# A helical minibinder against a Marinomonas YraN family protein

The starting design is a 77-residue minibinder that lays two helices against its target, a YraN family protein from Marinomonas. All structures and binding outcomes here are computed, and none has been tested by experiment.

Target sequence: MQRKQAQTNDLPLKKTIGNQAEKLAKLFLENENLTFIENNFLCQFGEIDLIFTDSNSIIFVEVRYRSSKSRGSAAESITLSKQRKVSKSAQYWLKKQQLELSPIRFDAILFDGEVSINNLNWIKAIF

Starting design: MARRRRRRISDEEFDRLLEVYLEAMRELNERLQALENKGHLSPGDRVLYAALRAAAARVQRRLAELFERHDDDEDDD

In silico complex, binder last:
């Protein structure tokens, strides 16, 4: 009956919650009829959490969570610096996929408080 | 060779153009989503949808070109 939660304690809590948030965001978006392409794309310019298509555009999705102290702050906290990194990473990805002419969209999935469907906010075209 | 002599854009110019292009893309996507949410598109809606898609593709090309200008001219030796 000894379950080893010690492995969970050895992992950064933020990373574990982040993985849960991305998994739930992916499931949510698939249920909204988006087609999953890739997660956790990493390149020298930055990273993109999730990449989807809706058959018309490539949709780059940022997944965020925070405590419930500053909900509006999370939605507006995509700084120009972050927008530059995400946009550059997206352009790099598009070039690799030979999709430079494809329309694109940047969305966010925000969790206010606990990572659950009830706390999920999908903001389309956040920038 | 003369085409390769494009002046490197400053970080401020890059940020300004990036903001303009991203806002344009955001607005186009909002309008496209509104049409997609209607469930039924009139012939006029279909023409508008095609025009908005073409505009979005053009903005994406401008974004790609902007990043190439900034990325290709990053160093000043």
């Amino acid at each position: 009956m000894q379950r080893k939660q010690a492995q969970t304690n050895d992992l950064p809590l933020k990373k574990t919650i982040g993985n849960q948030a991305e998994k739930l965001a992916k499931l949510f978006l698939e249920n909204e009829n988006l087609t999953f392409i890739e997660n956790n794309f990493l390149c020298q310019f930055g990273e993109i959490d999730l990449i989807f298509t809706d058959s018309n555009s490539i949709i780059f999705v940022e997944v965020r969570y925070r405590s419930s102290k500053s909900r509006g702050s999370a939605a507006e906290s995509i700084t120009l610096s972050k927008q530059r990194k995400v946009s550059k990473s997206a352009q790099y990805w598009l070039k690799k996929q030979q999709l430079e002419l494809s329309p694109i969209r940047f969305d966010a999935i925000l969790f206010d408080g606990e990572v659950s469907i009830n706390n999920l906010n999908w903001i389309k075209a956040i920038f | 060779m003369a085409r390769r002599r494009r002046r490197r854009i400053s970080d401020e110019e890059f940020d300004r153009l990036l903001e303009v292009y991203l806002e344009a893309m955001r607005e186009l996507n909002e309008r496209l989503q509104a049409l997609e949410n209607k469930g039924h598109l009139s012939p006029g809606d279909r023409v508008l949808y095609a025009a908005l898609r073409a505009a979005a593709a053009r903005v994406q090309r401008r974004l790609a070109e902007l990043f190439e200008r900034h990325d290709d001219d990053e160093d000043d030796d």

On binder helix 1, Phe14, Asp15 and Leu18 gather around target Arg84, while Leu22 and Arg26 rest on target Phe127. Binder Asn29 hydrogen bonds to the backbone of target Ile104, in a strand. Helix 2 runs from the loop holding target Asn56 to the helix holding target Lys88 and Gln91.

Each variant carries mutations in the binder and is compared with the parent sequence, the best design up to that point.

## The target's strands and the flank of helix 2

The first variant changes asparagine 29 to histidine and glutamine 60 to glutamate. Asn29 bonds to the backbone of target Ile104, and Gln60 to target Gln91 and the Glu100 backbone. By the model, the variant is far less likely to bind. It has no reliable placement on the target. Disrupted backbone bonds are a plausible cause, though neither mutation is isolated.

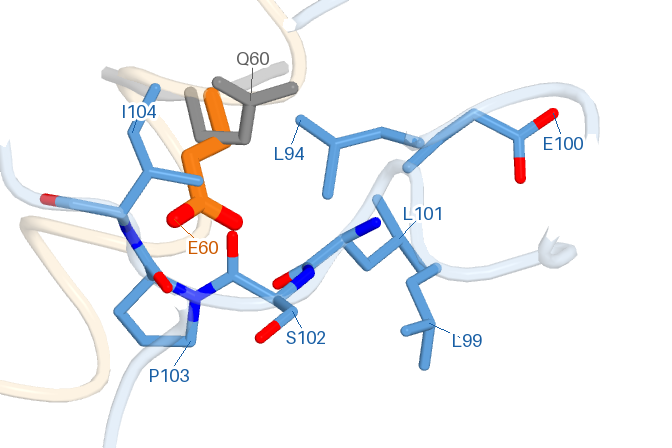
Glutamine 60 to glutamate, overlaid on the earlier design's pose, with the old side chain gray, the new one orange and target residues, including Glu100 and Ile104, blue. In every panel, a dashed line is a polar contact in that particular model; the description keeps to bonds found in a majority of the models.

Arginine 26 to lysine is paired with leucine 63 to asparagine. Arg26 lies against target Ala125 and Phe127, while Leu63 grazes target Gln91 and Ile104. The modelled interaction gets weaker. Lys26 meets target Ile126 and Phe127, and Asn63 no longer reaches Ile104, so poorer packing at either site could be responsible.

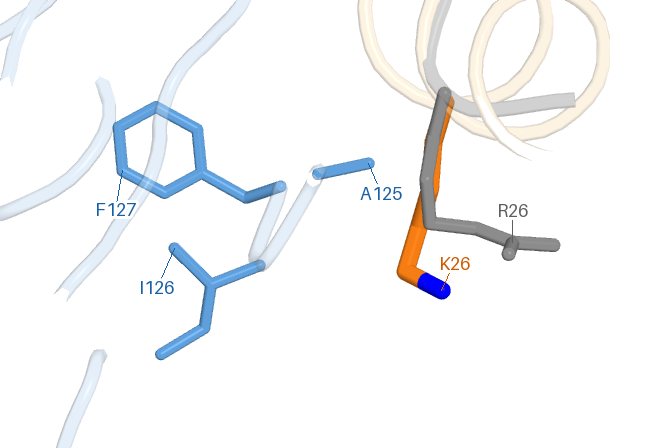
Arginine 26 to lysine, beside target Ala125, Ile126 and Phe127.

Glutamate 68 to leucine replaces a residue that only brushes target Lys95. This variant is expected to be a weaker binder. Leu68 makes the same marginal contact, and binder Arg53 loses its hydrogen bond to target Asn56. Removing a negative charge near the lysine may also cost some attraction.

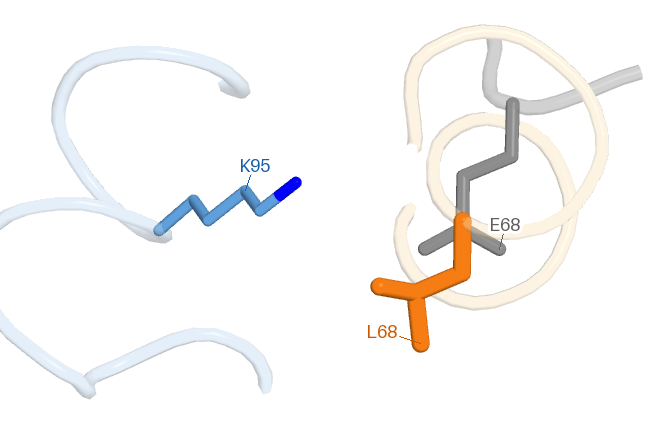
Glutamate 68 to leucine, near target Lys95.

Arginine 61 to lysine alters a side chain resting on target Leu101. Predicted binding is about the same, and the parent sequence stays. Lys61 keeps the contact, suggesting that either long, basic side chain serves.

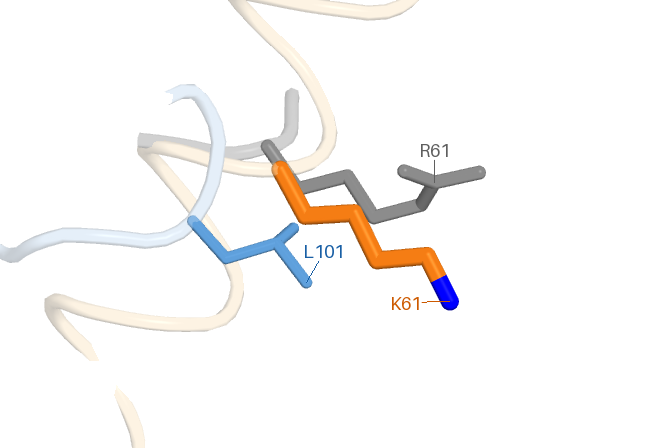
Arginine 61 to lysine, next to target Leu101.

Alanine 64 to phenylalanine enlarges a residue that scarcely reaches target Gln91. The variant is more likely to bind, by the model, and becomes the parent sequence. The ring lies against target Lys95 and Glu100, probably covering nonpolar parts of their side chains that alanine cannot reach.

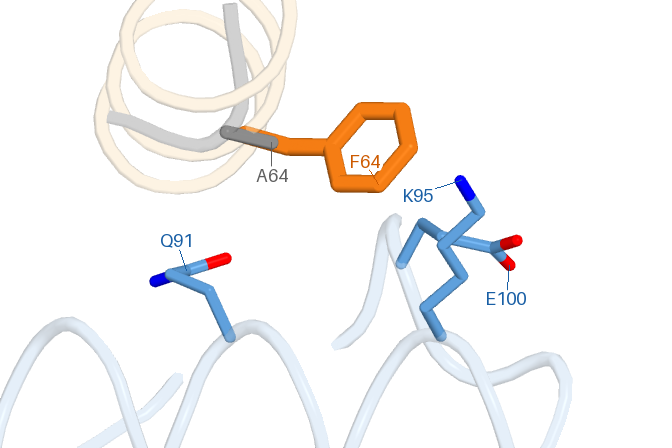
Alanine 64 to phenylalanine, among target Gln91, Lys95 and Glu100.

## The middle of helix 1

Asparagine 29 to threonine changes the residue that bonds to the backbone of target Ile104 and leans on Arg105. The modelled interaction gets much weaker. Thr29 still touches Arg105 but makes no backbone bond, and binder Gln33 and Gln60 lose packing contacts. Threonine's hydroxyl likely cannot reach where the asparagine amide does.

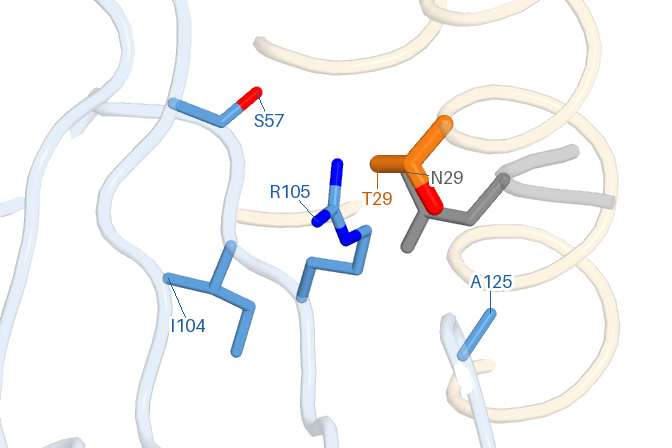
Asparagine 29 to threonine, with target Ile104, Arg105 and Ala125.

Leucine 22 to methionine alters a residue that sits against target Ser87 and Phe127 in this parent sequence. The model makes the variant less likely to bind. Met22 keeps both contacts and adds target Gln83, so the contacts do not explain the decline.

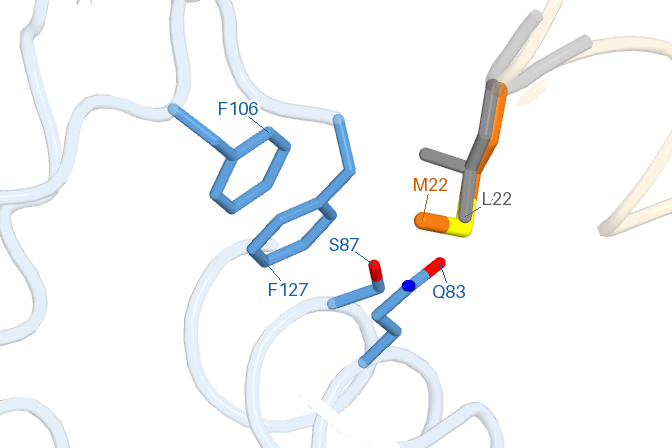
Leucine 22 to methionine, among target Gln83, Ser87, Phe106 and Phe127.

Leucine 22 to tyrosine puts a ring at the same spot by target Ser87 and Phe127. A much weaker binder is expected. Tyr22 adds hydrogen bonds to target Ser87 and the Gln83 backbone, but helix 2 loses contacts with target Gln91, Lys95 and Leu101. The bulky ring may shift the whole binder, costing more than it gains locally.

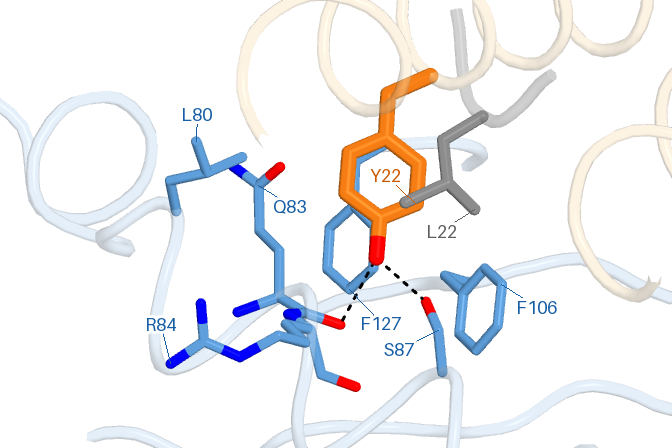
Leucine 22 to tyrosine, with target Leu80, Gln83, Ser87 and Phe127.

## The loop around target Asp54 and Asn56

Arginine 53 to phenylalanine replaces a side chain that touches target Asn56 and hydrogen bonds to it. Binding becomes far less likely in the model, which finds no dependable arrangement for the complex. Phenylalanine lacks arginine's charge and hydrogen bond donors, and probably suits this polar loop poorly.

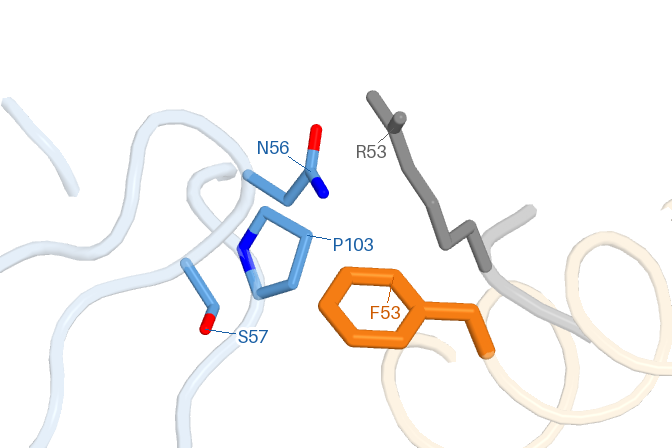
Arginine 53 to phenylalanine, by target Asn56, Ser57 and Pro103.

Glutamate 36 to phenylalanine changes an acidic residue lying close to the likewise acidic target Asp54. The variant is expected to be a far weaker binder, and its position on the target is uncertain. Any relief of charge repulsion seems to be outweighed, perhaps by the cost of a large nonpolar ring in polar surroundings.

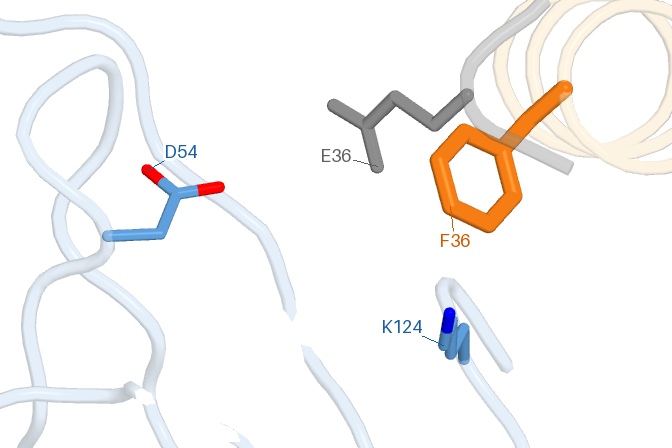
Glutamate 36 to phenylalanine, near target Asp54 and Lys124.

## Around target Ile104 and Lys124

Asparagine 37 to tyrosine comes with glutamine 60 to histidine. Asn37 just grazes target Lys124, whereas Gln60 bonds to target Gln91 and the Glu100 backbone and nestles against Leu101, Ser102 and Ile104. The modelled interaction weakens sharply, leaving no trustworthy pose. Gln60 has more to lose, but the two effects cannot be separated.

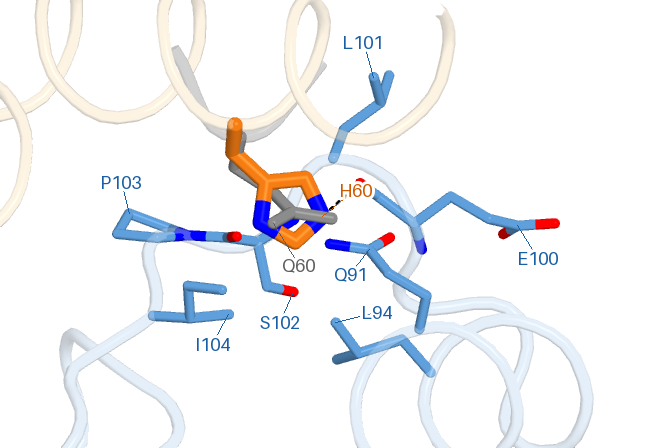
Glutamine 60 to histidine, with target Gln91, Glu100, Ser102 and Ile104.

Another variant combines glutamate 19 to glutamine with asparagine 29 to aspartate. Glu19 lightly touches target Leu80, and Asn29 holds the backbone of target Ile104. By the model, it is much less likely to bind. Gln19 settles against Leu80 and Asp29 against target Arg105 and Ala125, but position 29 loses its backbone bond and binder Gln60 switches partners. Aspartate lacks the amide's hydrogen bond donor, a likely cause given the threonine result.

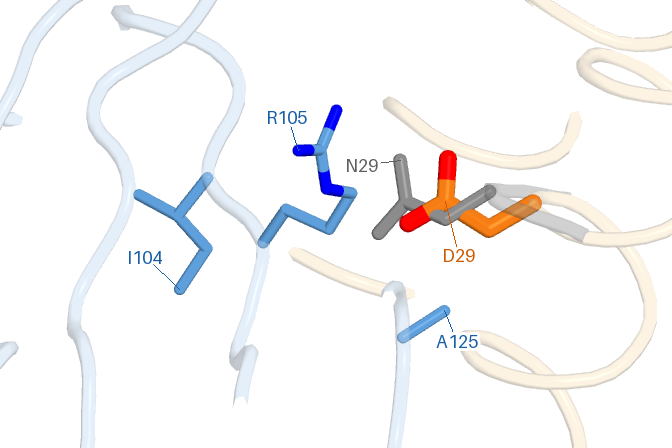
Asparagine 29 to aspartate, beside target Ile104, Arg105 and Ala125.

Phenylalanine 64 to asparagine swaps the ring lying on target Lys95 and Glu100 for a small amide. The expected result is a much weaker binder, with no reliable bound structure. Since alanine is tolerated here, the polar group may be a problem in addition to the lost packing.

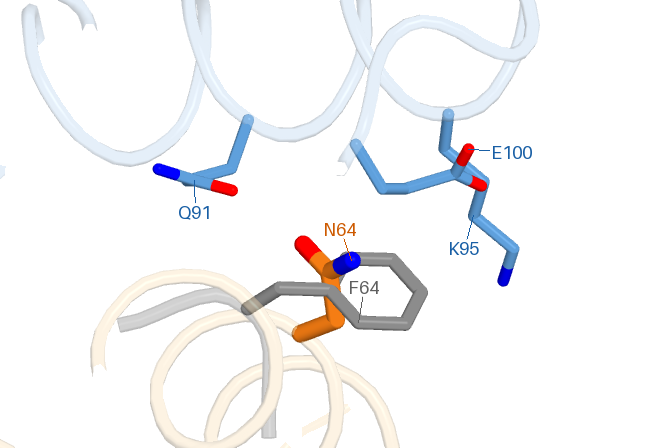
Phenylalanine 64 to asparagine, among target Gln91, Lys95 and Glu100.

Glutamine 33 to phenylalanine is made together with glutamine 60 to glycine. Gln33 rests on target Lys124, and Gln60 links target Gln91 with the Glu100 backbone. The modelled interaction gets far weaker, and the binder cannot be placed with confidence. Glycine removes the bonding side chain and may loosen helix 2, though Phe33 could also contribute.

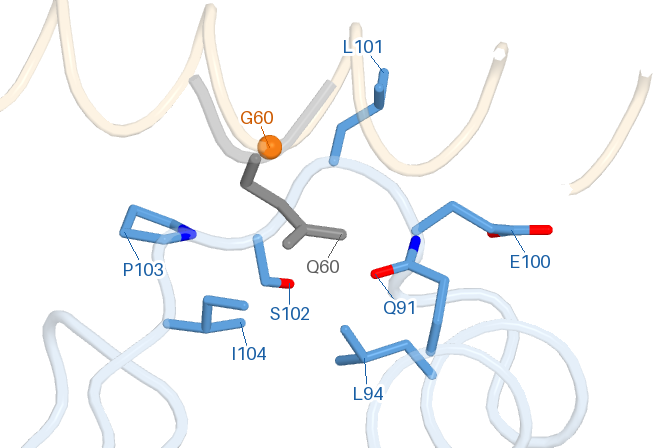
Glutamine 60 to glycine, with target Gln91, Glu100, Leu101 and Ile104.

## The target's helical face and neighbouring strands

Leucine 18 to phenylalanine is paired with glutamine 33 to valine. The old residues touch target Arg84 and Lys124, respectively. This variant is expected to be a stronger binder, and both mutations join Phe64 in the parent sequence. The earlier contacts remain, while Phe18 adds target Ser87 and Val33 adds target Arg105. Broader packing probably helps, but neither mutation can be credited alone.

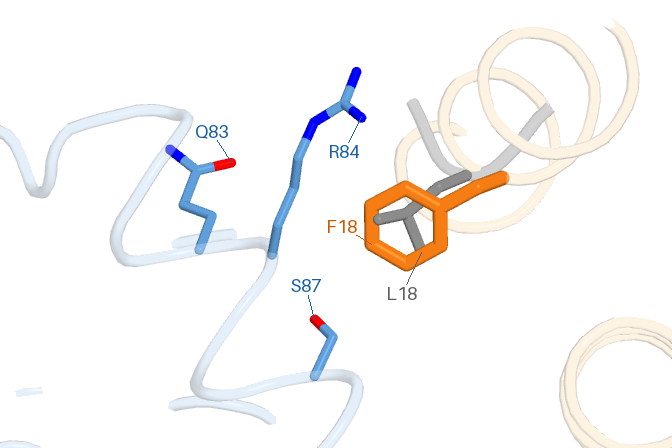
Leucine 18 to phenylalanine, by target Gln83, Arg84 and Ser87.

Phenylalanine 67 to methionine replaces a ring set against target Lys88 and Gln91. The modelled interaction is essentially unchanged, and the mutation is not kept. Met67 touches only Gln91, which suggests that the ring's contact with the lysine is worth little.

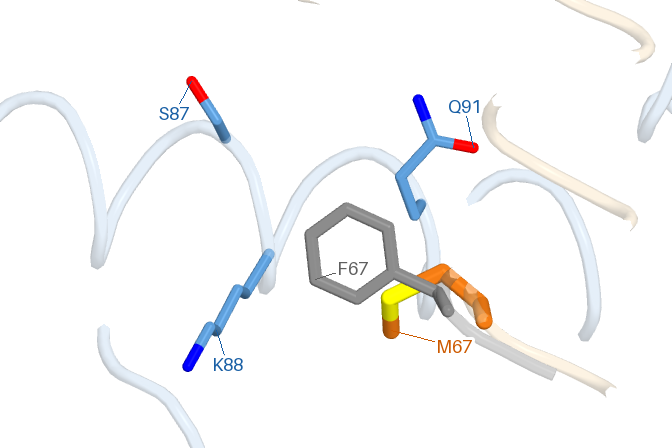
Phenylalanine 67 to methionine, facing target Ser87, Lys88 and Gln91.

Phenylalanine 67 to glutamate exchanges that same ring, on target Lys88 and Gln91, for an acid. The variant is more likely to bind, by the model, and becomes the parent sequence. Glu67 hydrogen bonds to target Ser87 and lies against Lys88, whose positive charge probably suits it. Other contacts shift too: binder Glu36 takes over from Arg53 in bonding to target Asn56, and binder Gln60 trades target Gln91 for the Ser102 backbone.

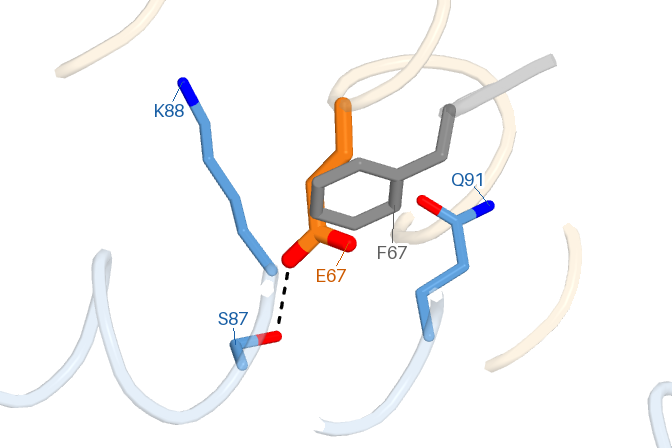
Phenylalanine 67 to glutamate, facing target Ser87, Lys88 and Gln91.

Leucine 22 to methionine recurs in this parent sequence, where Leu22 touches target Gln83, Phe106 and Phe127. Predicted binding stays about level, and leucine is retained. Met22 keeps the aromatic contacts and loses Gln83. The contrast with its earlier result suggests that its effect depends on the rest of the interface.

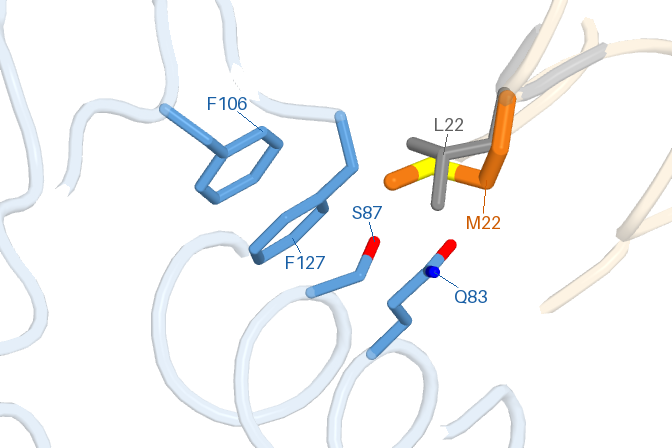
Leucine 22 to methionine, with target Gln83, Ser87, Phe106 and Phe127.

## The whole interface

The best design carries leucine 18 to phenylalanine, glutamine 33 to valine, alanine 64 to phenylalanine and phenylalanine 67 to glutamate. It is expected to be a much stronger binder than the starting design, and its interface is predicted with confidence.

Final design: MARRRRRRISDEEFDRLFEVYLEAMRELNERLVALENKGHLSPGDRVLYAALRAAAARVQRRLFELEERHDDDEDDD

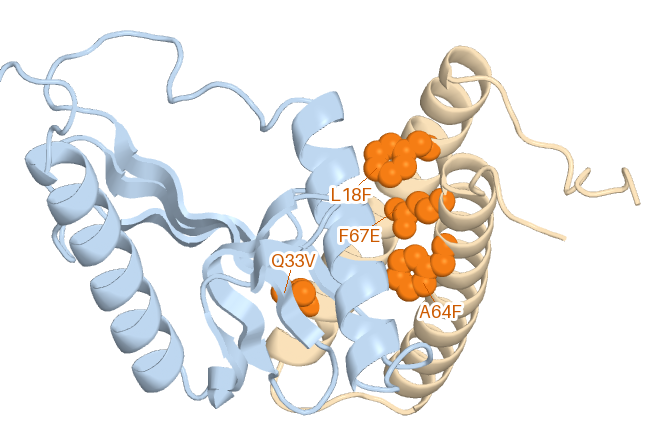
The final complex, with the target pale blue, the binder pale orange and the side chains that differ from the start as orange spheres.

At the centre, the predictions favor amides that bond to the target's backbone: binder Asn29 to target Ile104, and binder Gln60 to target Ser102 and Ile104. The evidence is firmer for Asn29, because Gln60 is never mutated alone.

Around them, the predictions favor nonpolar packing. Binder Phe64 ends up against target Gln91, Leu94 and Ile104, and binder Leu22 fits beside target Phe106 and Phe127. Phe18 and Val33, favored as a pair, extend the packing along helix 1.

Toward the edges, charged side chains are preferred. Binder Asp15, Glu68 and Asp71 form salt bridges with target Arg84, Lys95 and Lys88, respectively, and binder Glu67 bonds to target Ser87. Binder Glu36 and Arg53 face the target's loops.

In the binder, the predictions argue against replacing the amides at 29 and 60, placing aromatic rings at 22, 36 or 53, using a small polar residue at 64, or exchanging the acid at 68 for leucine.